User: The surface in question is one face of a bacterial DNA-binding protein, a helix-turn-helix protein from Eubacteriales, where acidic helix residues sit beside a greasy patch and a lone positive charge. A nanobody covers it. Here are the sequences.
Target: MTPKTFGKQLLEIRTTLGLSQTEVAEAAEVSQSYVCQLEQDKFVPSITVVLRLAKALRVPVERLLPTEPELKKRRCAS
Starting nanobody: QVQLVESGGGLVQAEGSLRLSCLVSGDLDDYVFIGWYRQAPGKQREFVARIAGNGRISYADSVRGRFTISKDNSKKTLYLQMGSLQPEDTAVYYCRLVADESYWGQGTQVTVSS

The predicted pose of the binder on its target:
Amino acid sequence: MTPKTFGKQLLEIRTTLGLSQTEVAEAAEVSQSYVCQLEQDKFVPSITVVLRLAKALRVPVERLLPTEPELKKRRCAS
Amino acid sequence: QVQLVESGGGLVQAEGSLRLSCLVSGDLDDYVFIGWYRQAPGKQREFVARIAGNGRISYADSVRGRFTISKDNSKKTLYLQMGSLQPEDTAVYYCRLVADESYWGQGTQVTVSS
């Protein structure tokens, strides 16, 4: 089973809701390019951004969190 | 299950006005977006106006200043007041609710004659 990244989780939620990247960006008050980069896994968003996305999209925050391997990898690298 | 029923479309002369209504069978208090989209012949469906769950309103540049979106939660109705109508506003107008998924109405035709 392949772990899901934040970007894959966001893409799945967005497509389930039938939203464009521009619409997600508007809902969460970020730029469309920022949403595009998040979905491409260009970086890990701050917890503040994750919470804002979860609230705007009306999903539980855990729907946006990546799987355990990605989070543990970051902690181990520090 | 959510149902959306648009009404208020019709034929109107340029510079005229119309008010579209969308009756929503579901709850108007818990959504990501509710709004209006339109599709002109031979073109892709495009955004017109929407209200976010936090109450923020947005308009497409082509309609800003001419159209006004509003809702009445007690009547479970979304409105689009369209003023200064032009022939390029001719389209089928769709109501959309985004909650657990996107729900669309069947559309109402607006035709603006020159």
What holds the two together?

Expert: Everything here, poses and outcomes alike, is computed; nothing has been measured in an assay. Residues are numbered straight along each chain, not by an antibody scheme. On the target, L17 and L19 form the greasy patch, E23, E26 and E29 supply negative charge, and R58 is the positive spot, next to L57. On the binder, R50 in CDR2 forms salt bridges with target E23 and E26, and R96 in CDR3 pairs with E23 and hydrogen-bonds the backbone of G18. In CDR1, D30 pairs with R58, V32 rests on L57 and R58, and F33 sits against L19, E23, E26 and A27. CDR3 adds V98 against L17 and L19, and S102, which bonds L17's backbone through both its own backbone and its side chain.

User: The first step is F33Y, at that CDR1 ring touching L19, E23, E26 and A27. Does a hydroxyl matter there?

Expert: The model sees no real difference, so the starting design remains the incumbent. Y33 keeps L19, E23 and A27 and adds side-chain hydrogen bonds to the backbones of E23 and A27, while binder S58 loses its bond to E26. Probably the aromatic ring still suits the greasy part of the site, and the new polar contacts bring no clear net benefit.

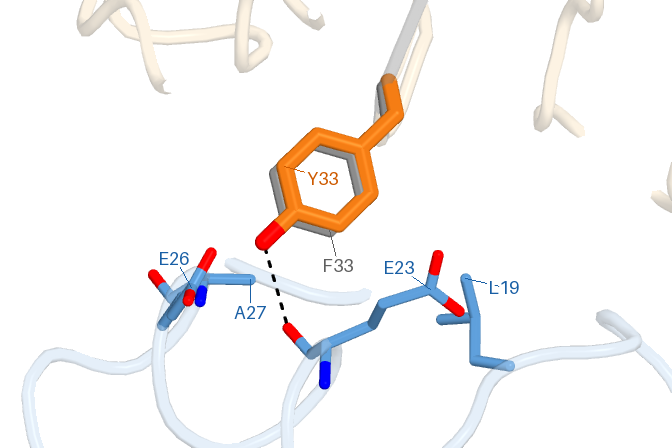
F33Y beside target L19, E23, E26 and A27, with the old side chain in gray, the new one in orange and the target's residues in blue. These views use one predicted model apiece and draw its polar contacts as dashes; the text counts only contacts that most of the models share.

User: Next is R96A in CDR3. R96 has the salt bridge with E23 and the bond to G18's backbone. What follows?

Expert: A large predicted loss, and the incumbent stays. The model finds no pose for this variant that it trusts, so A96 has no contacts worth reading. The likely reason is that alanine has neither the charge to answer E23 nor a polar group to reach G18.

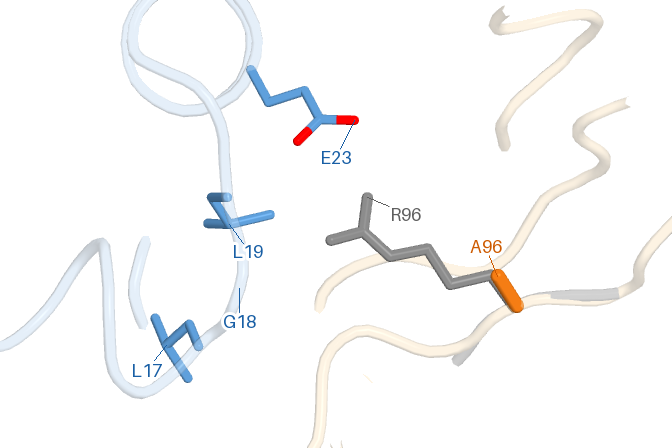
R96A laid onto the earlier design's pose, near target L17, G18, L19 and E23.

User: The following step pairs two CDR1 mutations, D29I and Y31V. D29 has no lasting contact with the target, and Y31 gives a backbone hydrogen bond to R58. How does the pair fare?

Expert: It is far less likely to bind, by the model, so the incumbent is unchanged. No reliable pose emerges for I29 or V31. The earlier contacts don't explain the size of the drop: D29 had none to lose, and Y31's bond came from its backbone, which valine also has. Nor can the blame be divided between the two.

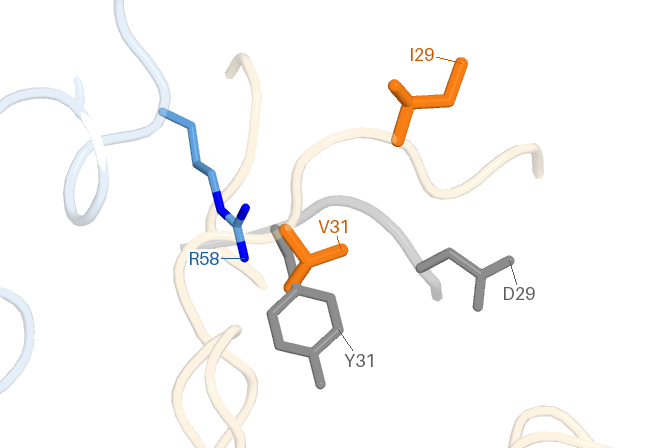
Y31V and D29I near target R58.

User: Then R56V, in CDR2. R56 only grazes E26 and E29. Is its charge worth anything?

Expert: Computed binding goes down, plainly though not drastically, and R56 stays in the incumbent. V56 has no lasting contact with the target, and S102 loses its side-chain bond to L17's backbone. An arginine near two glutamates may help by charge even with slight contact; valine cannot.

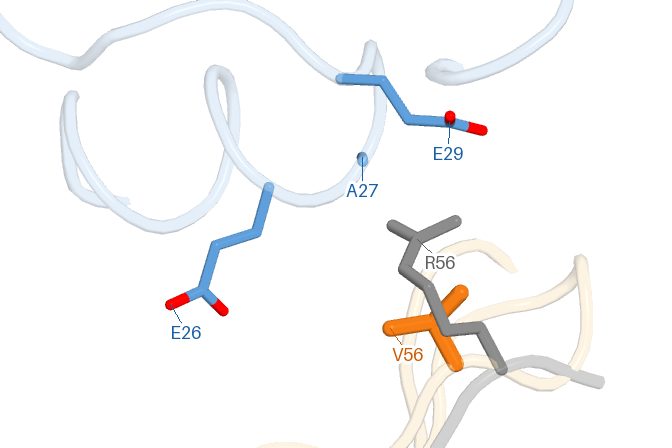
R56V near target E26, A27 and E29.

User: Now V32Y together with R50E. V32 lies against L57 and R58, while R50 holds the salt bridges to E23 and E26. What does the model make of them?

Expert: The modelled interface deteriorates badly, and the incumbent holds. Neither Y32 nor E50 can be placed with confidence. R50E puts a negative charge where the target is already negative, so repulsion is a likely contributor, but V32Y came along with it and its share is unknown.

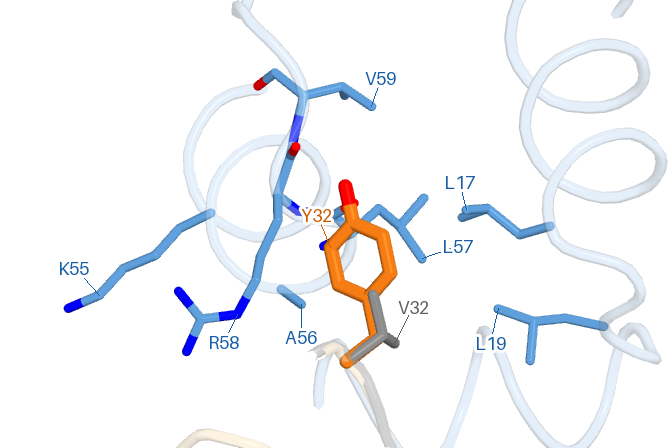
V32Y laid onto the earlier design's pose, near target L17, L19, K55, A56, L57, R58 and V59.

User: The next step changes CDR3 twice, D100T and S102G. D100 lightly touches T16 and L17; S102 makes the backbone and side-chain bonds to L17. What happens?

Expert: The double mutant is expected to be a much weaker binder, so the incumbent carries on. Its pose is too uncertain to show what T100 or G102 touch. Glycine has no side chain to make S102's hydroxyl bond, which may be part of the loss, though D100T cannot be cleared.

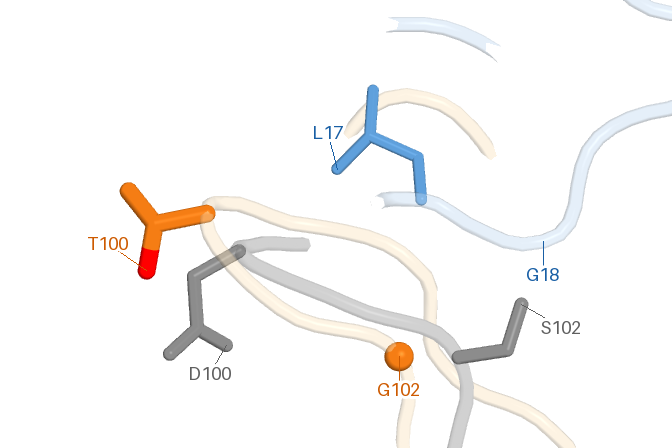
S102G and D100T near target L17 and G18.

User: E101Q is next, also in CDR3. E101 makes only light contact with T16 and L17. Does swapping the acid for its neutral counterpart change anything?

Expert: It does: a predicted gain, and E101Q becomes the new incumbent. Q101 touches the same residues just as lightly, so the contacts don't explain the improvement. One possible reason is that the mutation removes a negative charge from a binder facing an acidic surface.

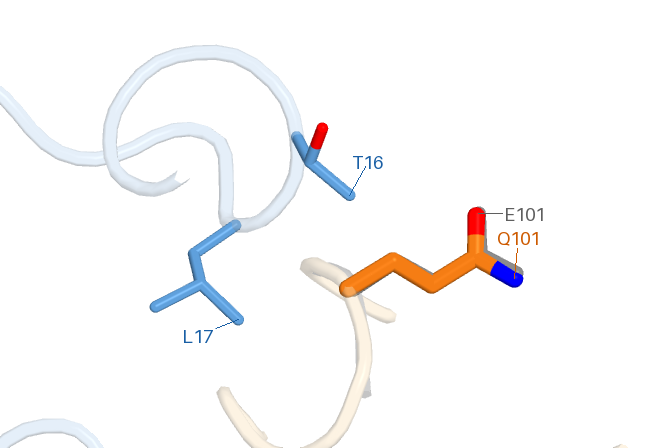
E101Q near target T16 and L17.

User: With Q101 in place, the next step is S58D in CDR2. S58 hydrogen-bonds E26. Can aspartate stand in?

Expert: By the model, S58D is less likely to bind, and the incumbent keeps its serine. D58 makes no lasting contact with the target. Aspartate and E26 are both negative, so they probably repel each other where serine could share a hydrogen bond.

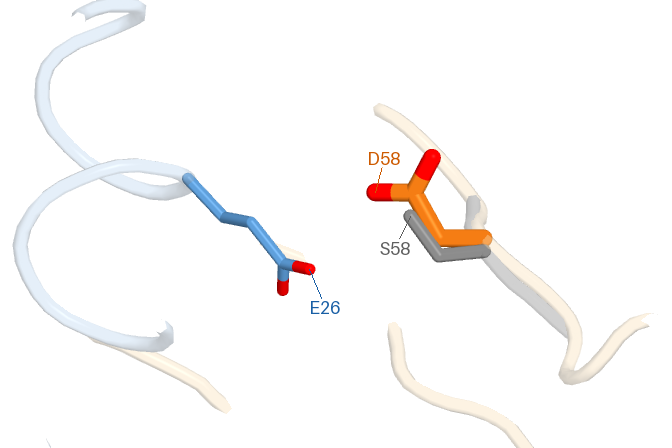
S58D near target E26.

User: Two mutations again: F33K in CDR1 and V98L in CDR3. F33 covers L19, E23, E26 and A27; V98 sits on L17 and L19. Could a lysine use those glutamates?

Expert: Apparently not in this combination. Computed binding falls steeply, no dependable pose is found, and the incumbent stands. A charged side chain may be poorly suited to a spot shared with L19 and A27, despite the acids nearby. V98L is a milder change, greasy for greasy, but this step alone doesn't separate the two.

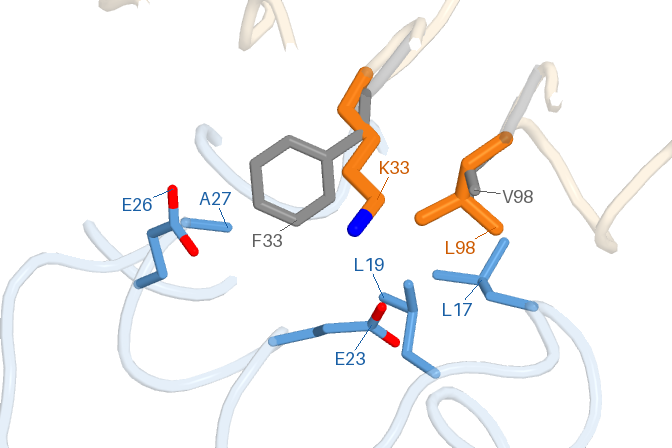
F33K and V98L laid onto the earlier design's pose, near target L17, L19, E23, E26 and A27.

User: R56K with D100I comes next. In the incumbent, R56 hydrogen-bonds E26's backbone and lies along E29; D100 grazes T16 and L17. What is the verdict?

Expert: A heavy predicted loss, with no change of incumbent. The model commits to no placement for K56 or I100. Lysine keeps the positive charge, so loss of charge at position 56 can't be the reason. Beyond that, the cause can't be assigned to either mutation.

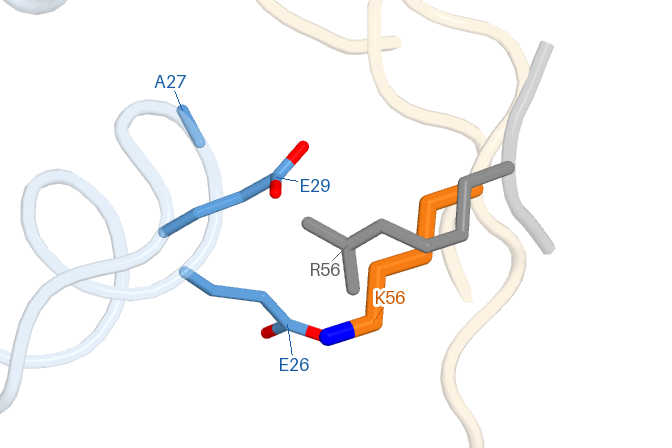
R56K near target E26, A27 and E29.

User: A52Y, in CDR2, is the next step. A52 has no lasting contact with the target. What does a large aromatic do there?

Expert: The modelled interface improves, and A52Y joins E101Q in the incumbent. Y52 lies against E26 and A27, and R56 now bonds A27's backbone. In exchange, F33 lets go of A27 and S58 loses its bond to E26. The likely benefit is that a broad ring covers surface that alanine was too small to reach.

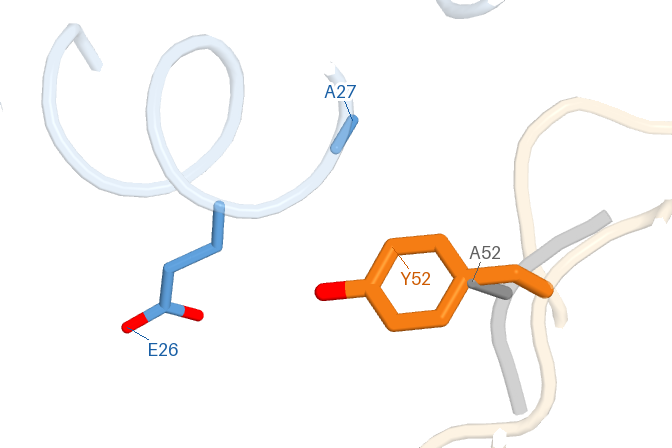
A52Y near target E26 and A27.

User: Next, F33L and Y52F together. F33 now rests on L19 and E23, and Y52 on E26 and A27. Does either detail matter?

Expert: The pair comes out level with the incumbent, which therefore stays. L33 and F52 keep the contacts of the residues they replace, R50 also packs against E23, and S58 regains its bond to E26. Both swaps keep a nonpolar surface in place, which probably explains the tie, though two opposing effects could also cancel.

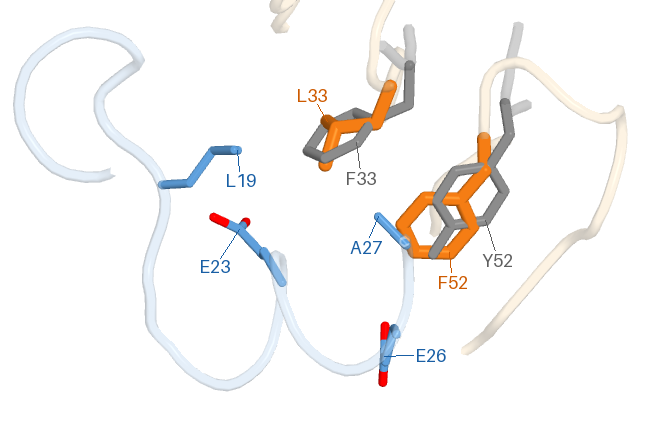
Y52F and F33L near target L19, E23, E26 and A27.

User: The next step is D30P with A99E. D30 has the salt bridge with R58, and A99 lightly touches L17. What changes?

Expert: The double mutant is expected to be a weaker binder, and the incumbent is kept. P30 still rests on R58 but cannot pair with its charge, V32 loses its contact with R58, and E99 touches L17 no more than A99 did. The lost salt bridge is a reasonable suspect, but A99E also adds a negative charge, so the cause stays open.

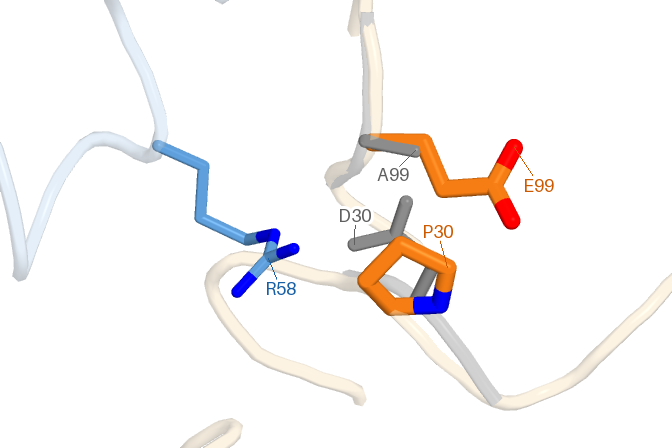
D30P and A99E near target R58.

User: F33R, on its own this time. F33 is against L19 and E23. Does arginine do anything useful there?

Expert: Computed binding drops sharply, and the incumbent keeps F33. The model offers no trustworthy pose for R33. With no partner mutation to share the blame, this supports the earlier hint from lysine: a positive charge seems a poor fit beside L19, even with E23 close by.

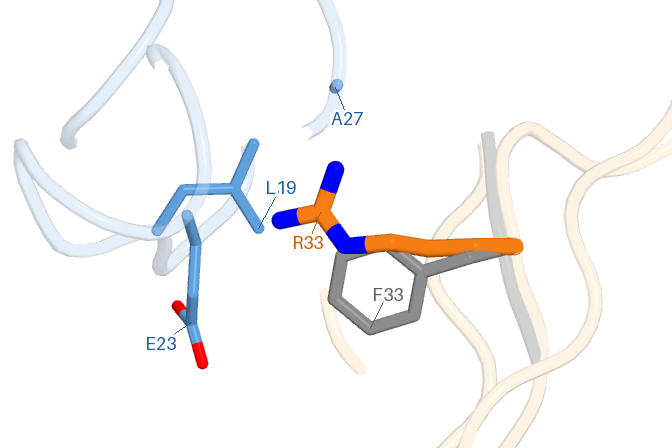
F33R laid onto the earlier design's pose, near target L19, E23 and A27.

User: S102T is next, in CDR3. S102 bonds L17's backbone through both its backbone and its side chain. Is there room for an extra methyl?

Expert: There seems to be, since the model ranks the two about equal, and the incumbent retains serine. T102 keeps the side-chain bond to L17's backbone but loses the backbone-to-backbone one, while Y31's backbone bonds R58. Threonine has a hydroxyl too, which is probably why it is tolerated.

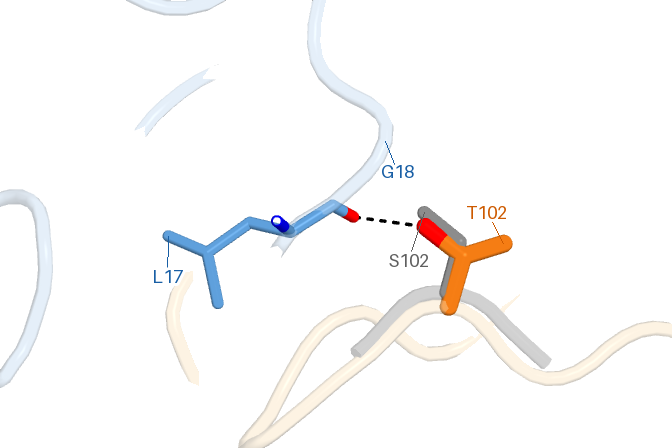
S102T near target L17 and G18.

User: Now F33L again, this time with D100G. F33 packs against L19 and E23, and D100 grazes T16 and L17. How does this pair do?

Expert: A predicted gain, and both mutations enter the incumbent. L33 holds L19 and E23, and G100 still brushes L17. Around them, Y31's backbone bonds R58, V32 reaches L19 and R50 packs against E23, while R56 gives up its bond to A27 and its contact with E29. Removing D100's negative charge near an acidic surface may help, but the credit belongs to the pair.

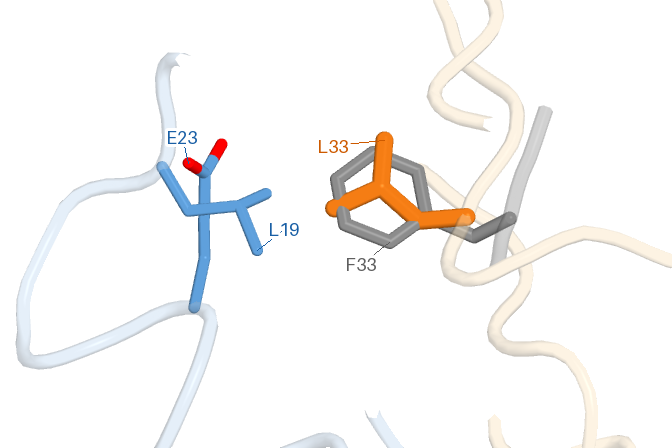
F33L near target L19 and E23.

User: Where does that leave the design?

Expert: That incumbent is the best overall: the start plus F33L, A52Y, D100G and E101Q. It is predicted to be a far stronger binder than the start, with a confidently modelled interface. Y52 now also touches E23 and hydrogen-bonds E26, and N54 bonds E29.
Best design: QVQLVESGGGLVQAEGSLRLSCLVSGDLDDYVLIGWYRQAPGKQREFVARIYGNGRISYADSVRGRFTISKDNSKKTLYLQMGSLQPEDTAVYYCRLVAGQSYWGQGTQVTVSS

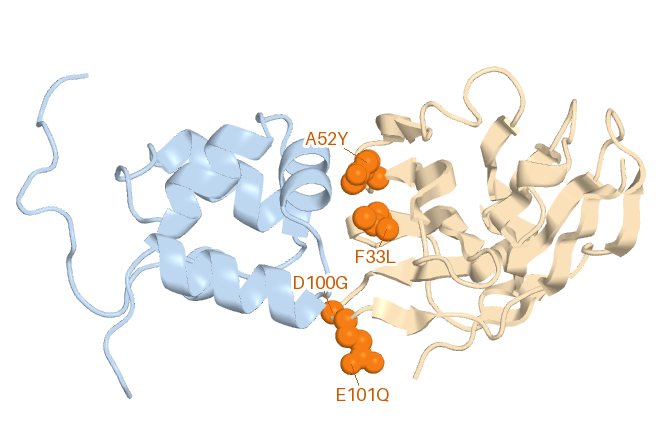
The whole complex, target in pale blue and binder in pale orange, with the side chains that differ from the start as orange spheres.

User: So what does this target want from a binder?

Expert: The predictions favor positive charge facing the acidic helix. R96 is the clearest case, since losing it alone is very costly; R50 fits the same pattern, though its reversal was tested only alongside V32Y. R56 is better kept than replaced by valine. Against L19, position 33 favors a nonpolar or aromatic side chain: phenylalanine, tyrosine and leucine all look workable, arginine does not, and lysine failed in company. Position 52 favors a large aromatic over alanine. Position 102 favors a small side chain with a hydroxyl, serine or threonine, to reach L17's backbone. D30 is worth keeping opposite R58, with some doubt because its replacement came with A99E.

What to avoid is added negative charge facing the glutamates: S58D is predicted to hurt and E101Q to help, and D100G fits, though only as part of a pair. V98 looks well matched to L17 and L19, but no mutation tested it alone.